The surface that the binder covers on the MoaD/ThiS family protein from Caldisericum exile is a patch of hydrophobic strand residues, bordered by a charged helix, several loops and a glycine-rich tail.

Target sequence: MARVTIFLHGDLREKLGIERLYLKADTVKDLIEQLKDKFPNLEDDVKFGRLIILINGRNIETLLKEATQLEDFDLVSLTLKDGGMIDFFPPDGGG

Starting minibinder, 91 residues: HSHAAMRATADFLRDWGPKAHLATKGGMSSRELLNNLADEVEREARKAETAEEEKQITKKIVRKYVPSPKDRAFLNEIIDVIYEPQAALAQ

Computed backbone of the complex, before any changes:
Amino acid sequence: MARVTIFLHGDLREKLGIERLYLKADTVKDLIEQLKDKFPNLEDDVKFGRLIILINGRNIETLLKEATQLEDFDLVSLTLKDGGMIDFFPPDGGG
Amino acid sequence: HSHAAMRATADFLRDWGPKAHLATKGGMSSRELLNNLADEVEREARKAETAEEEKQITKKIVRKYVPSPKDRAFLNEIIDVIYEPQAALAQ
Repeated sequence: MARVTIFLHGDLREKLGIERLYLKADTVKDLIEQLKDKFPNLEDDVKFGRLIILINGRNIETLLKEATQLEDFDLVSLTLKDGGMIDFFPPDGGG
Repeated sequence: HSHAAMRATADFLRDWGPKAHLATKGGMSSRELLNNLADEVEREARKAETAEEEKQITKKIVRKYVPSPKDRAFLNEIIDVIYEPQAALAQ
């Protein structure tokens, strides 16, 4: 399992009352499932819905296109590396 | 230096564009604005000699295209994350 740091930005920080948390997860899917359990109000937007998600500074949608290209309907294929940094932003400019 | 962060920025702007809801000028869609912004970033920011200069050129282009100060701050925060030494691919 990869040890990752999660950063919550903008309104997410305020809504959830936390700026940062540490999780162990192997994949982005596993990470999102853990976040949904910990924060039931967090939408399951890992399918590129409402949240902006950066993995080590790369947009999750771009990474997903690169990883599968043809039939990506799921984030299960995105593997996390130990020490990875995941940033979550609200979808509409949080300002 | 590597331009990986510049490419990550441009990729984000293009891929997020269809979902974006930014204030724009002259009836331009957020997608059109962000595509134009990404194109200029790739043209102009590659001229930088350092990652910090590259980031600052990118933010200057954001200011040029994005009329809302709140939208600018939002994009600048994302750009800061893309260029952060622990998270940025170019560092």

The structures and outcomes described here are computed predictions, plausible but untested by experiment.

Helices 1 and 4 of the binder form the starting interface. Binder F12, W16 and F74 gather around target I52, while binder I78 and V81 rest on target F89. Alongside, binder D11, D15 and K19 pair with target R58, K65 and E61, respectively. Each variant mutates the best design so far, and its mutations are carried forward only if it ranks better.

The first variant combines E77I and L89F. Binder E77 hydrogen bonds to target H9 and lies against target F89, whereas binder L89 has no stable partner. The variant ranks worse than the start. The isoleucine still meets target F89 and the phenylalanine reaches target F7 and H9, but the hydrogen bond is gone. The added nonpolar contact may not repay that loss.

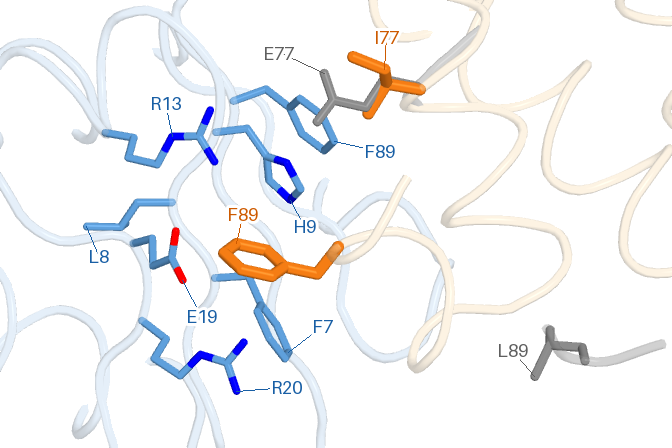
L89F and E77I near target F7, H9 and F89, with the old binder overlaid on the new pose; old side chains are gray, new ones orange and target residues blue. Here and below, any dashes link polar atoms that lie close in one sampled model; the text goes by what most predictions agree on, which may be fewer bonds.

Next come D11P and L89Y. In helix 1, D11 forms a salt bridge with target R58 and touches target T62, close to the like-charged E66. This pair is far inferior by the score. Proline only grazes T62, the tyrosine finds no lasting contact, and binder Q86 leaves target M85. Proline lacks both the charge and the backbone amide hydrogen that a helix uses, making it the likelier culprit.

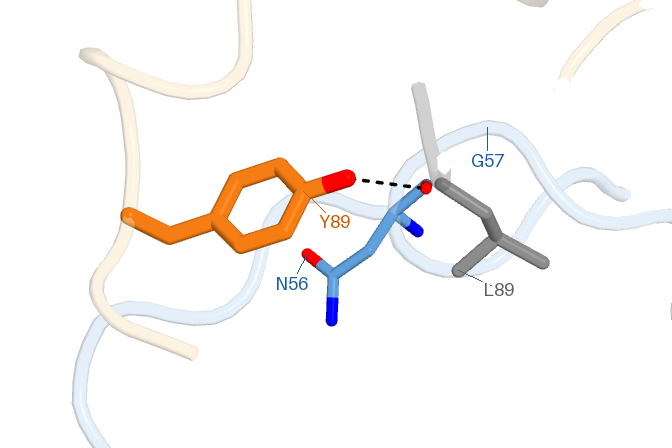
L89Y beside target N56 and G57, with the old binder overlaid on the new pose.

F12I and K19V replace a ring lying against target I52 and N59 and a lysine paired with target E61. By the model, the variant is far less likely to bind. It cannot be placed reliably on the target, so its contacts are unknown. Losing the ring or the charge could be responsible, as could putting two beta-branched residues into a helix.

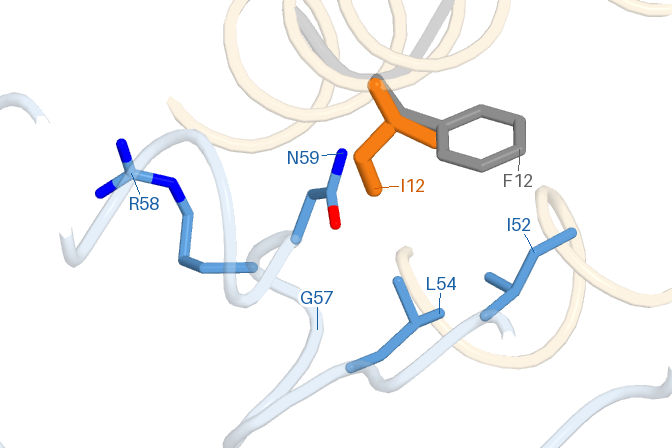
F12I superimposed on the earlier design's pose, near target I52, L54 and N59.

A8R and A87E put charges where two alanines skim the target, A8 at target G57 and R58, and A87 at target N56 and G57. The result ranks far worse. The arginine lies against target R58, while the glutamate has no steady partner. Binder Q86 gains target N56, but binder D11 loses target T62. Repulsion between the neighboring arginines is one possible cause.

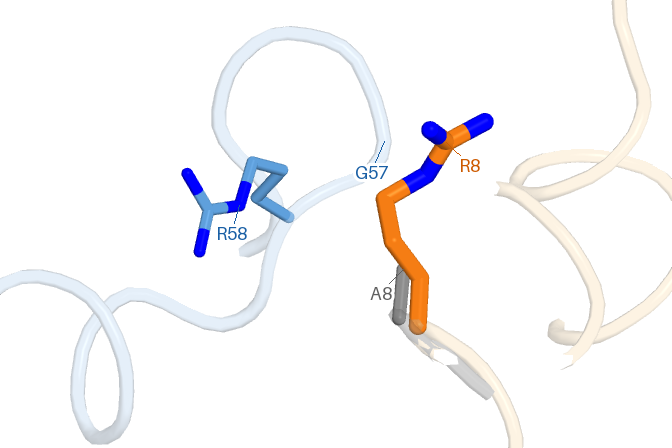
A8R beside target G57 and R58.

H1Q and E42D alter the binder's first residue and a position in helix 2, neither in steady contact with the target. The ranking is about the same. The replacements do not engage the target either, which probably explains the indifference, and the starting design stays in place.

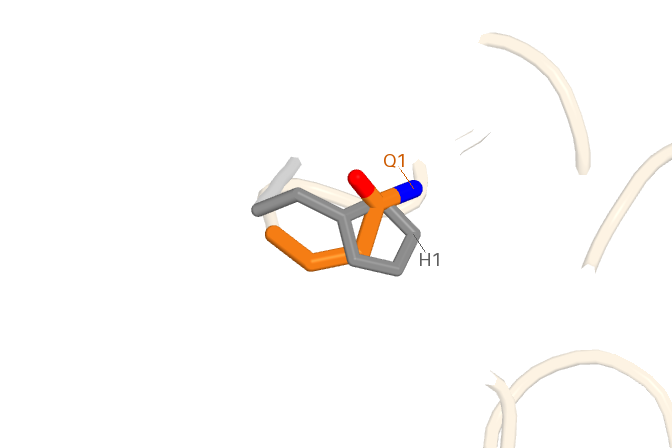
H1Q, with no target residue near enough to draw.

A88L enlarges a helix 4 residue that has no consistent target contact. This variant ranks better and becomes the best design so far. The leucine makes no steady contact either. Elsewhere, binder Q86 hydrogen bonds to the backbone of target G83 and binder A90 meets target N56, while binder E77 loses its bond to target H9. The end of the helix may settle differently, but the contacts offer no direct explanation.

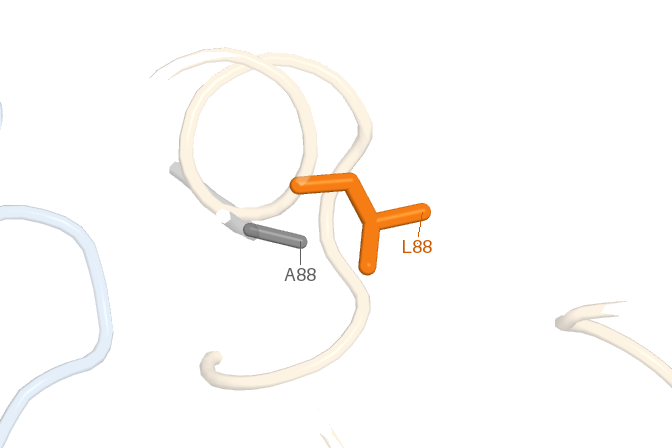
A88L, with no target residue within drawing range.

With L88 in place, D15M and I82F are tried together. D15 hydrogen bonds to target T62 and forms a salt bridge with target K65; I82 lightly brushes target L54 and G57. The combination is far inferior by the score. Methionine lies against target E61 and T62, phenylalanine presses more fully on L54 and G57, and binder D11 loses T62. Extra packing seems a poor substitute for the aspartate's polar bonds, though the larger ring may also fit badly.

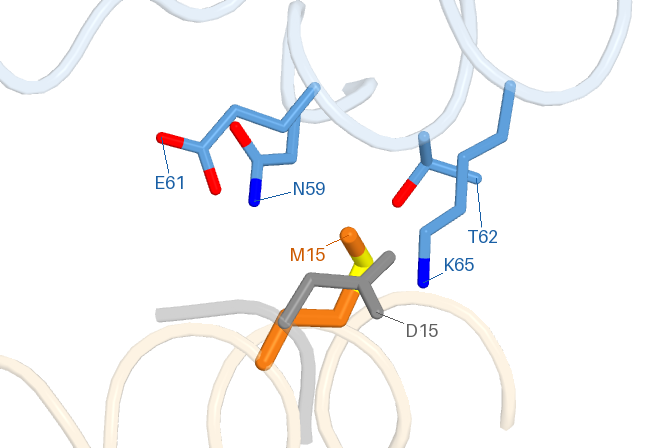
D15M among target N59, E61, T62 and K65.

F12M changes only the ring that sits against target I52 and N59. The model finds this variant less likely to bind. Methionine keeps N59 but loses I52, binder D15 comes close to the like-charged target E61, and binder F74 picks up target P90. A broad, rigid ring probably fills this space better than a flexible chain.

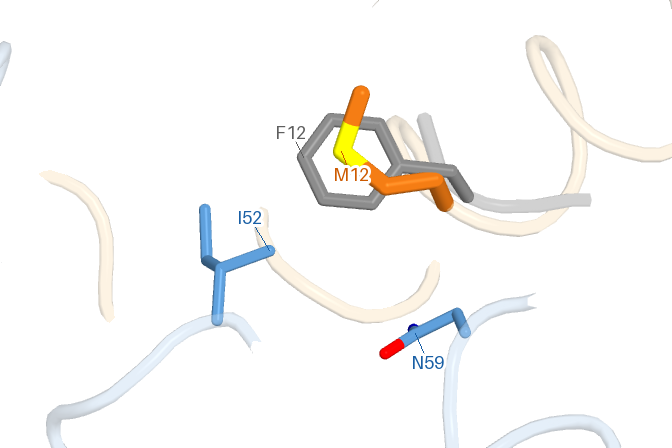
F12M beside target I52 and N59.

W16Y and K19R are both conservative mutations. At this stage W16 touches target I52 and D92, and K19 pairs with target E61. The variant is superior by the score, and both mutations are carried forward. Tyrosine preserves the packing and adds hydrogen bonds to the side chain and backbone of D92. Arginine keeps the salt bridge and bonds to the backbone of target G49 and L51. Binder L22 and K70 also engage the target's tail, at D92 and G94. Adding polar bonds while retaining the old contacts is the likely benefit, although neither mutation can be credited alone.

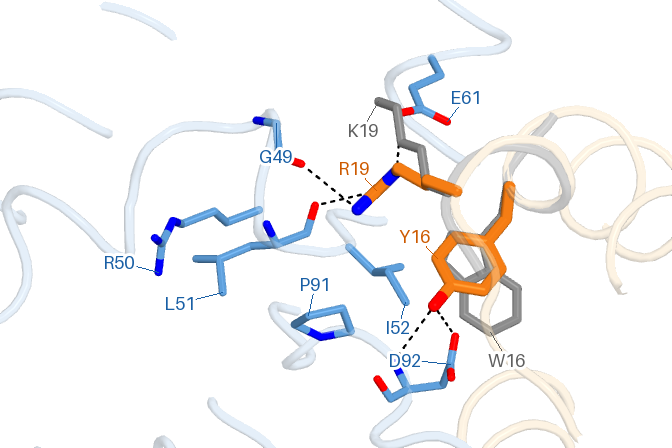
W16Y and K19R with target G49, L51, I52, E61 and D92.

In helix 4, I78A shrinks a residue resting on target F89, and V81I enlarges one touching target L54, D87 and F89. This variant ranks far worse, and no dependable arrangement of the complex emerges. Alanine may leave a hollow over F89, or isoleucine may crowd its neighbors.

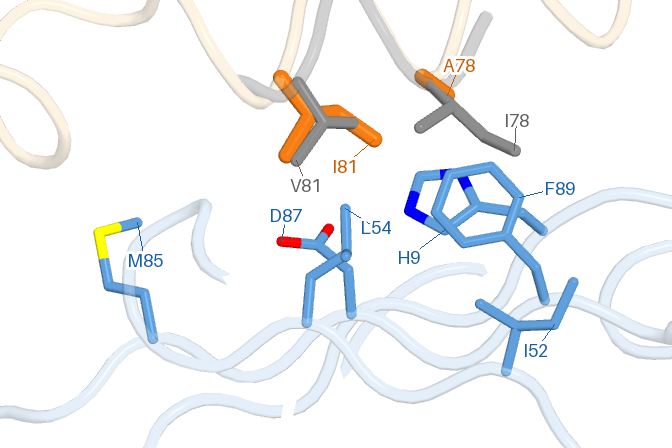
V81I and I78A near target L54, D87 and F89.

I78K alone puts a charge in place of the same isoleucine on target F89. Binding becomes far less likely, by the model, and the binder's position is again uncertain. Burying a lysine is generally costly. Together with the preceding variant, this suggests that position 78 needs a sizeable nonpolar side chain.

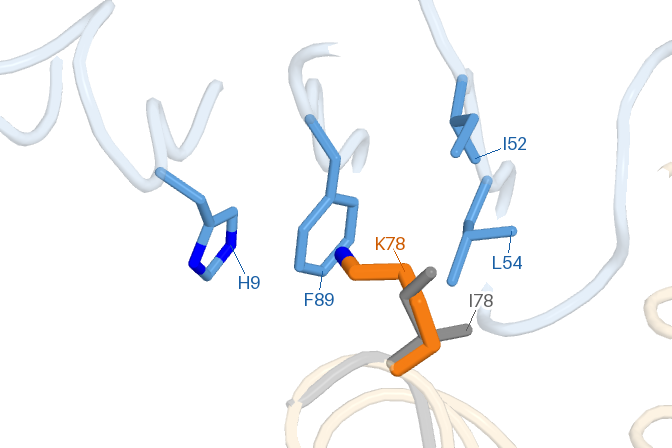
I78K superimposed on the earlier design's pose, near target I52, L54 and F89.

K70T shortens a residue that lies along target G93 and hydrogen bonds to the backbone of target G94. The score hardly moves, so K70 stays. Threonine only just reaches G93, binder A23 and S68 lose contacts with target G95, and binder R19 loses its bond to target G49. These contacts appear to contribute little, perhaps in part because the glycine tail is flexible.

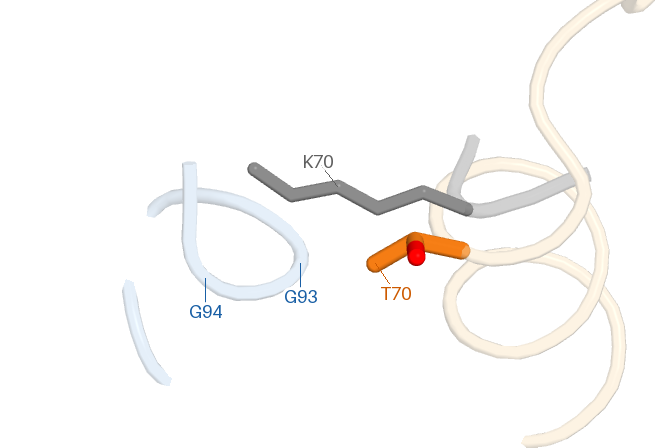
K70T beside target G93 and G94.

R19K and P85R come next. R19 bonds to the backbone of target G49 and L51 and pairs with target E61, while P85, in helix 4, has no regular partner. The variant ranks better and becomes the best design so far. The restored lysine keeps G49 and E61 but gives up L51. The new arginine stretches across target F7, N56, G57 and M85 and forms a salt bridge with target D87. Nearby, binder Q86 trades target M85 for a hydrogen bond to the backbone of target N56. R85 plausibly supplies the gain, and removing proline may also steady the helix, but the mutations are not tested separately.

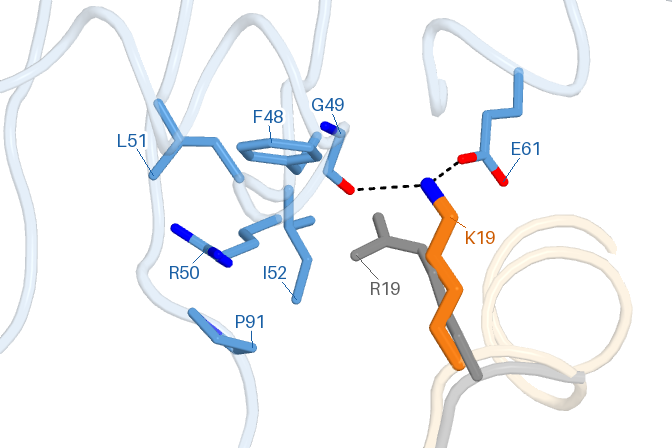
R19K near target G49, L51 and E61.

D11E lengthens the acid that pairs with target R58, touches target T62 and sits near target E66. The two designs rank about equally, and D11 is retained. Glutamate reproduces the same contacts, suggesting that either length of acid will serve.

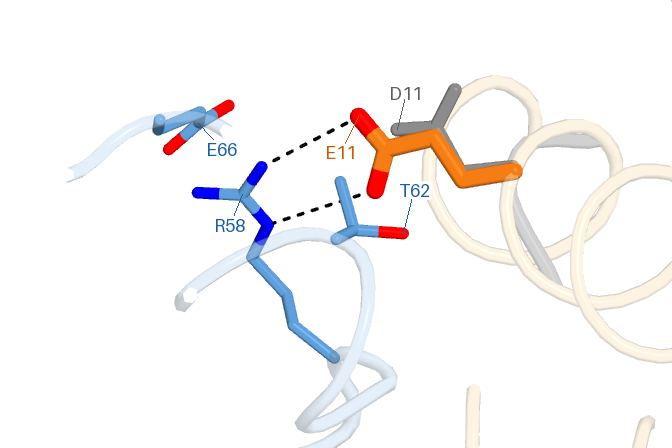
D11E with target R58, T62 and E66.

E42D now appears alone, at the helix 2 position that lacks a target partner. By the model, binding is about as likely as before, and the mutation is not kept. Aspartate preserves the charge and likewise stays out of the interface, so little effect is expected.

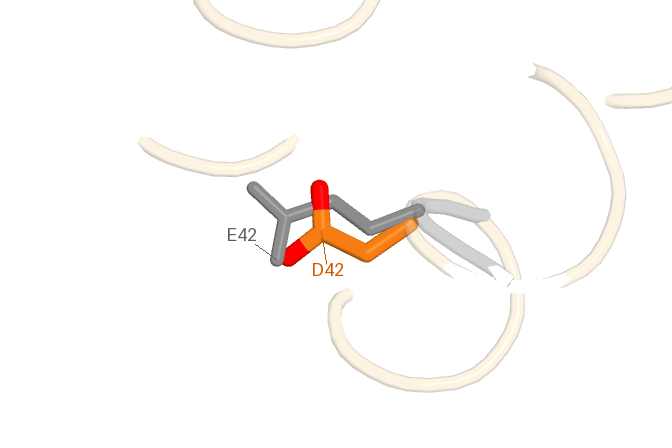
E42D, with no target residue close enough to show.

D11Q removes the charge paired with target R58, and F74R replaces a ring now lying against target I52, P91 and D92. The variant is inferior by the score. Glutamine keeps target T62 and offers R58 a hydrogen bond in place of the salt bridge. Arginine bonds to the backbone of target P90 but loses the ring's packing, and binder Y16 loses part of its contact with D92. Either the lost charge pair or the reduced cover over I52 could account for the decline.

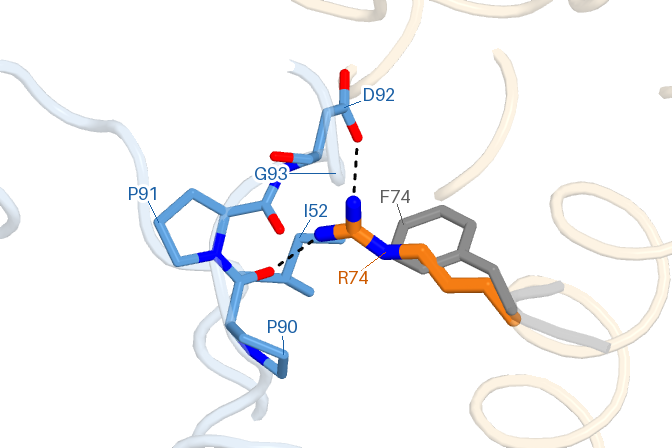
F74R near target I52, P90, P91 and D92.

The best design overall carries W16Y, P85R and A88L, with position 19 back at lysine. It ranks far better than the start, and its interface is predicted with confidence.

Final sequence: HSHAAMRATADFLRDYGPKAHLATKGGMSSRELLNNLADEVEREARKAETAEEEKQITKKIVRKYVPSPKDRAFLNEIIDVIYERQALLAQ

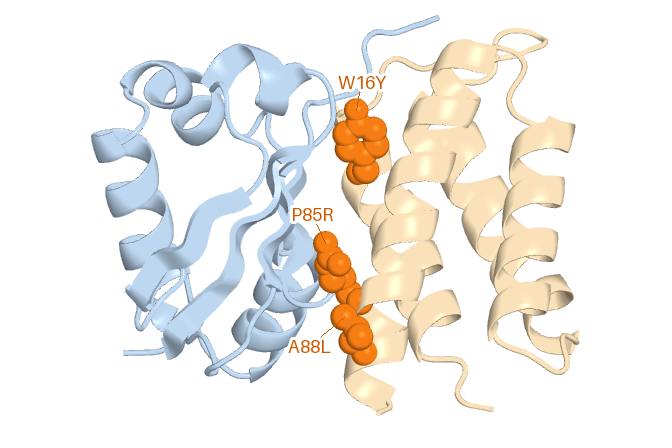
The whole final complex, with the target pale blue, the binder pale orange and side chains that differ from the start as orange spheres.

The predictions favor a binder that covers target I52 and F89 with nonpolar side chains: aromatic rings at binder positions 12, 16 and 74, isoleucine at 78 and valine at 81. Single mutations support this most directly at 12 and 78. Tyrosine at 16 also supplies hydrogen bonds to target D92.

Around that center, the favored binder matches the target's charges, with an acid at 11 for target R58, aspartate at 15 for target T62 and K65, lysine or arginine at 19 for target E61, and arginine at 85 for target D87. Leucine is preferred to alanine at 88, where it meets target M85 in the final model.

The predictions argue against placing a charge in the hydrophobic center or trimming its side chains. More tentatively, since the evidence comes from paired mutations, they also disfavor proline within helix 1, a positive charge beside target R58, and exchanging the rim's polar bonds for nonpolar contact.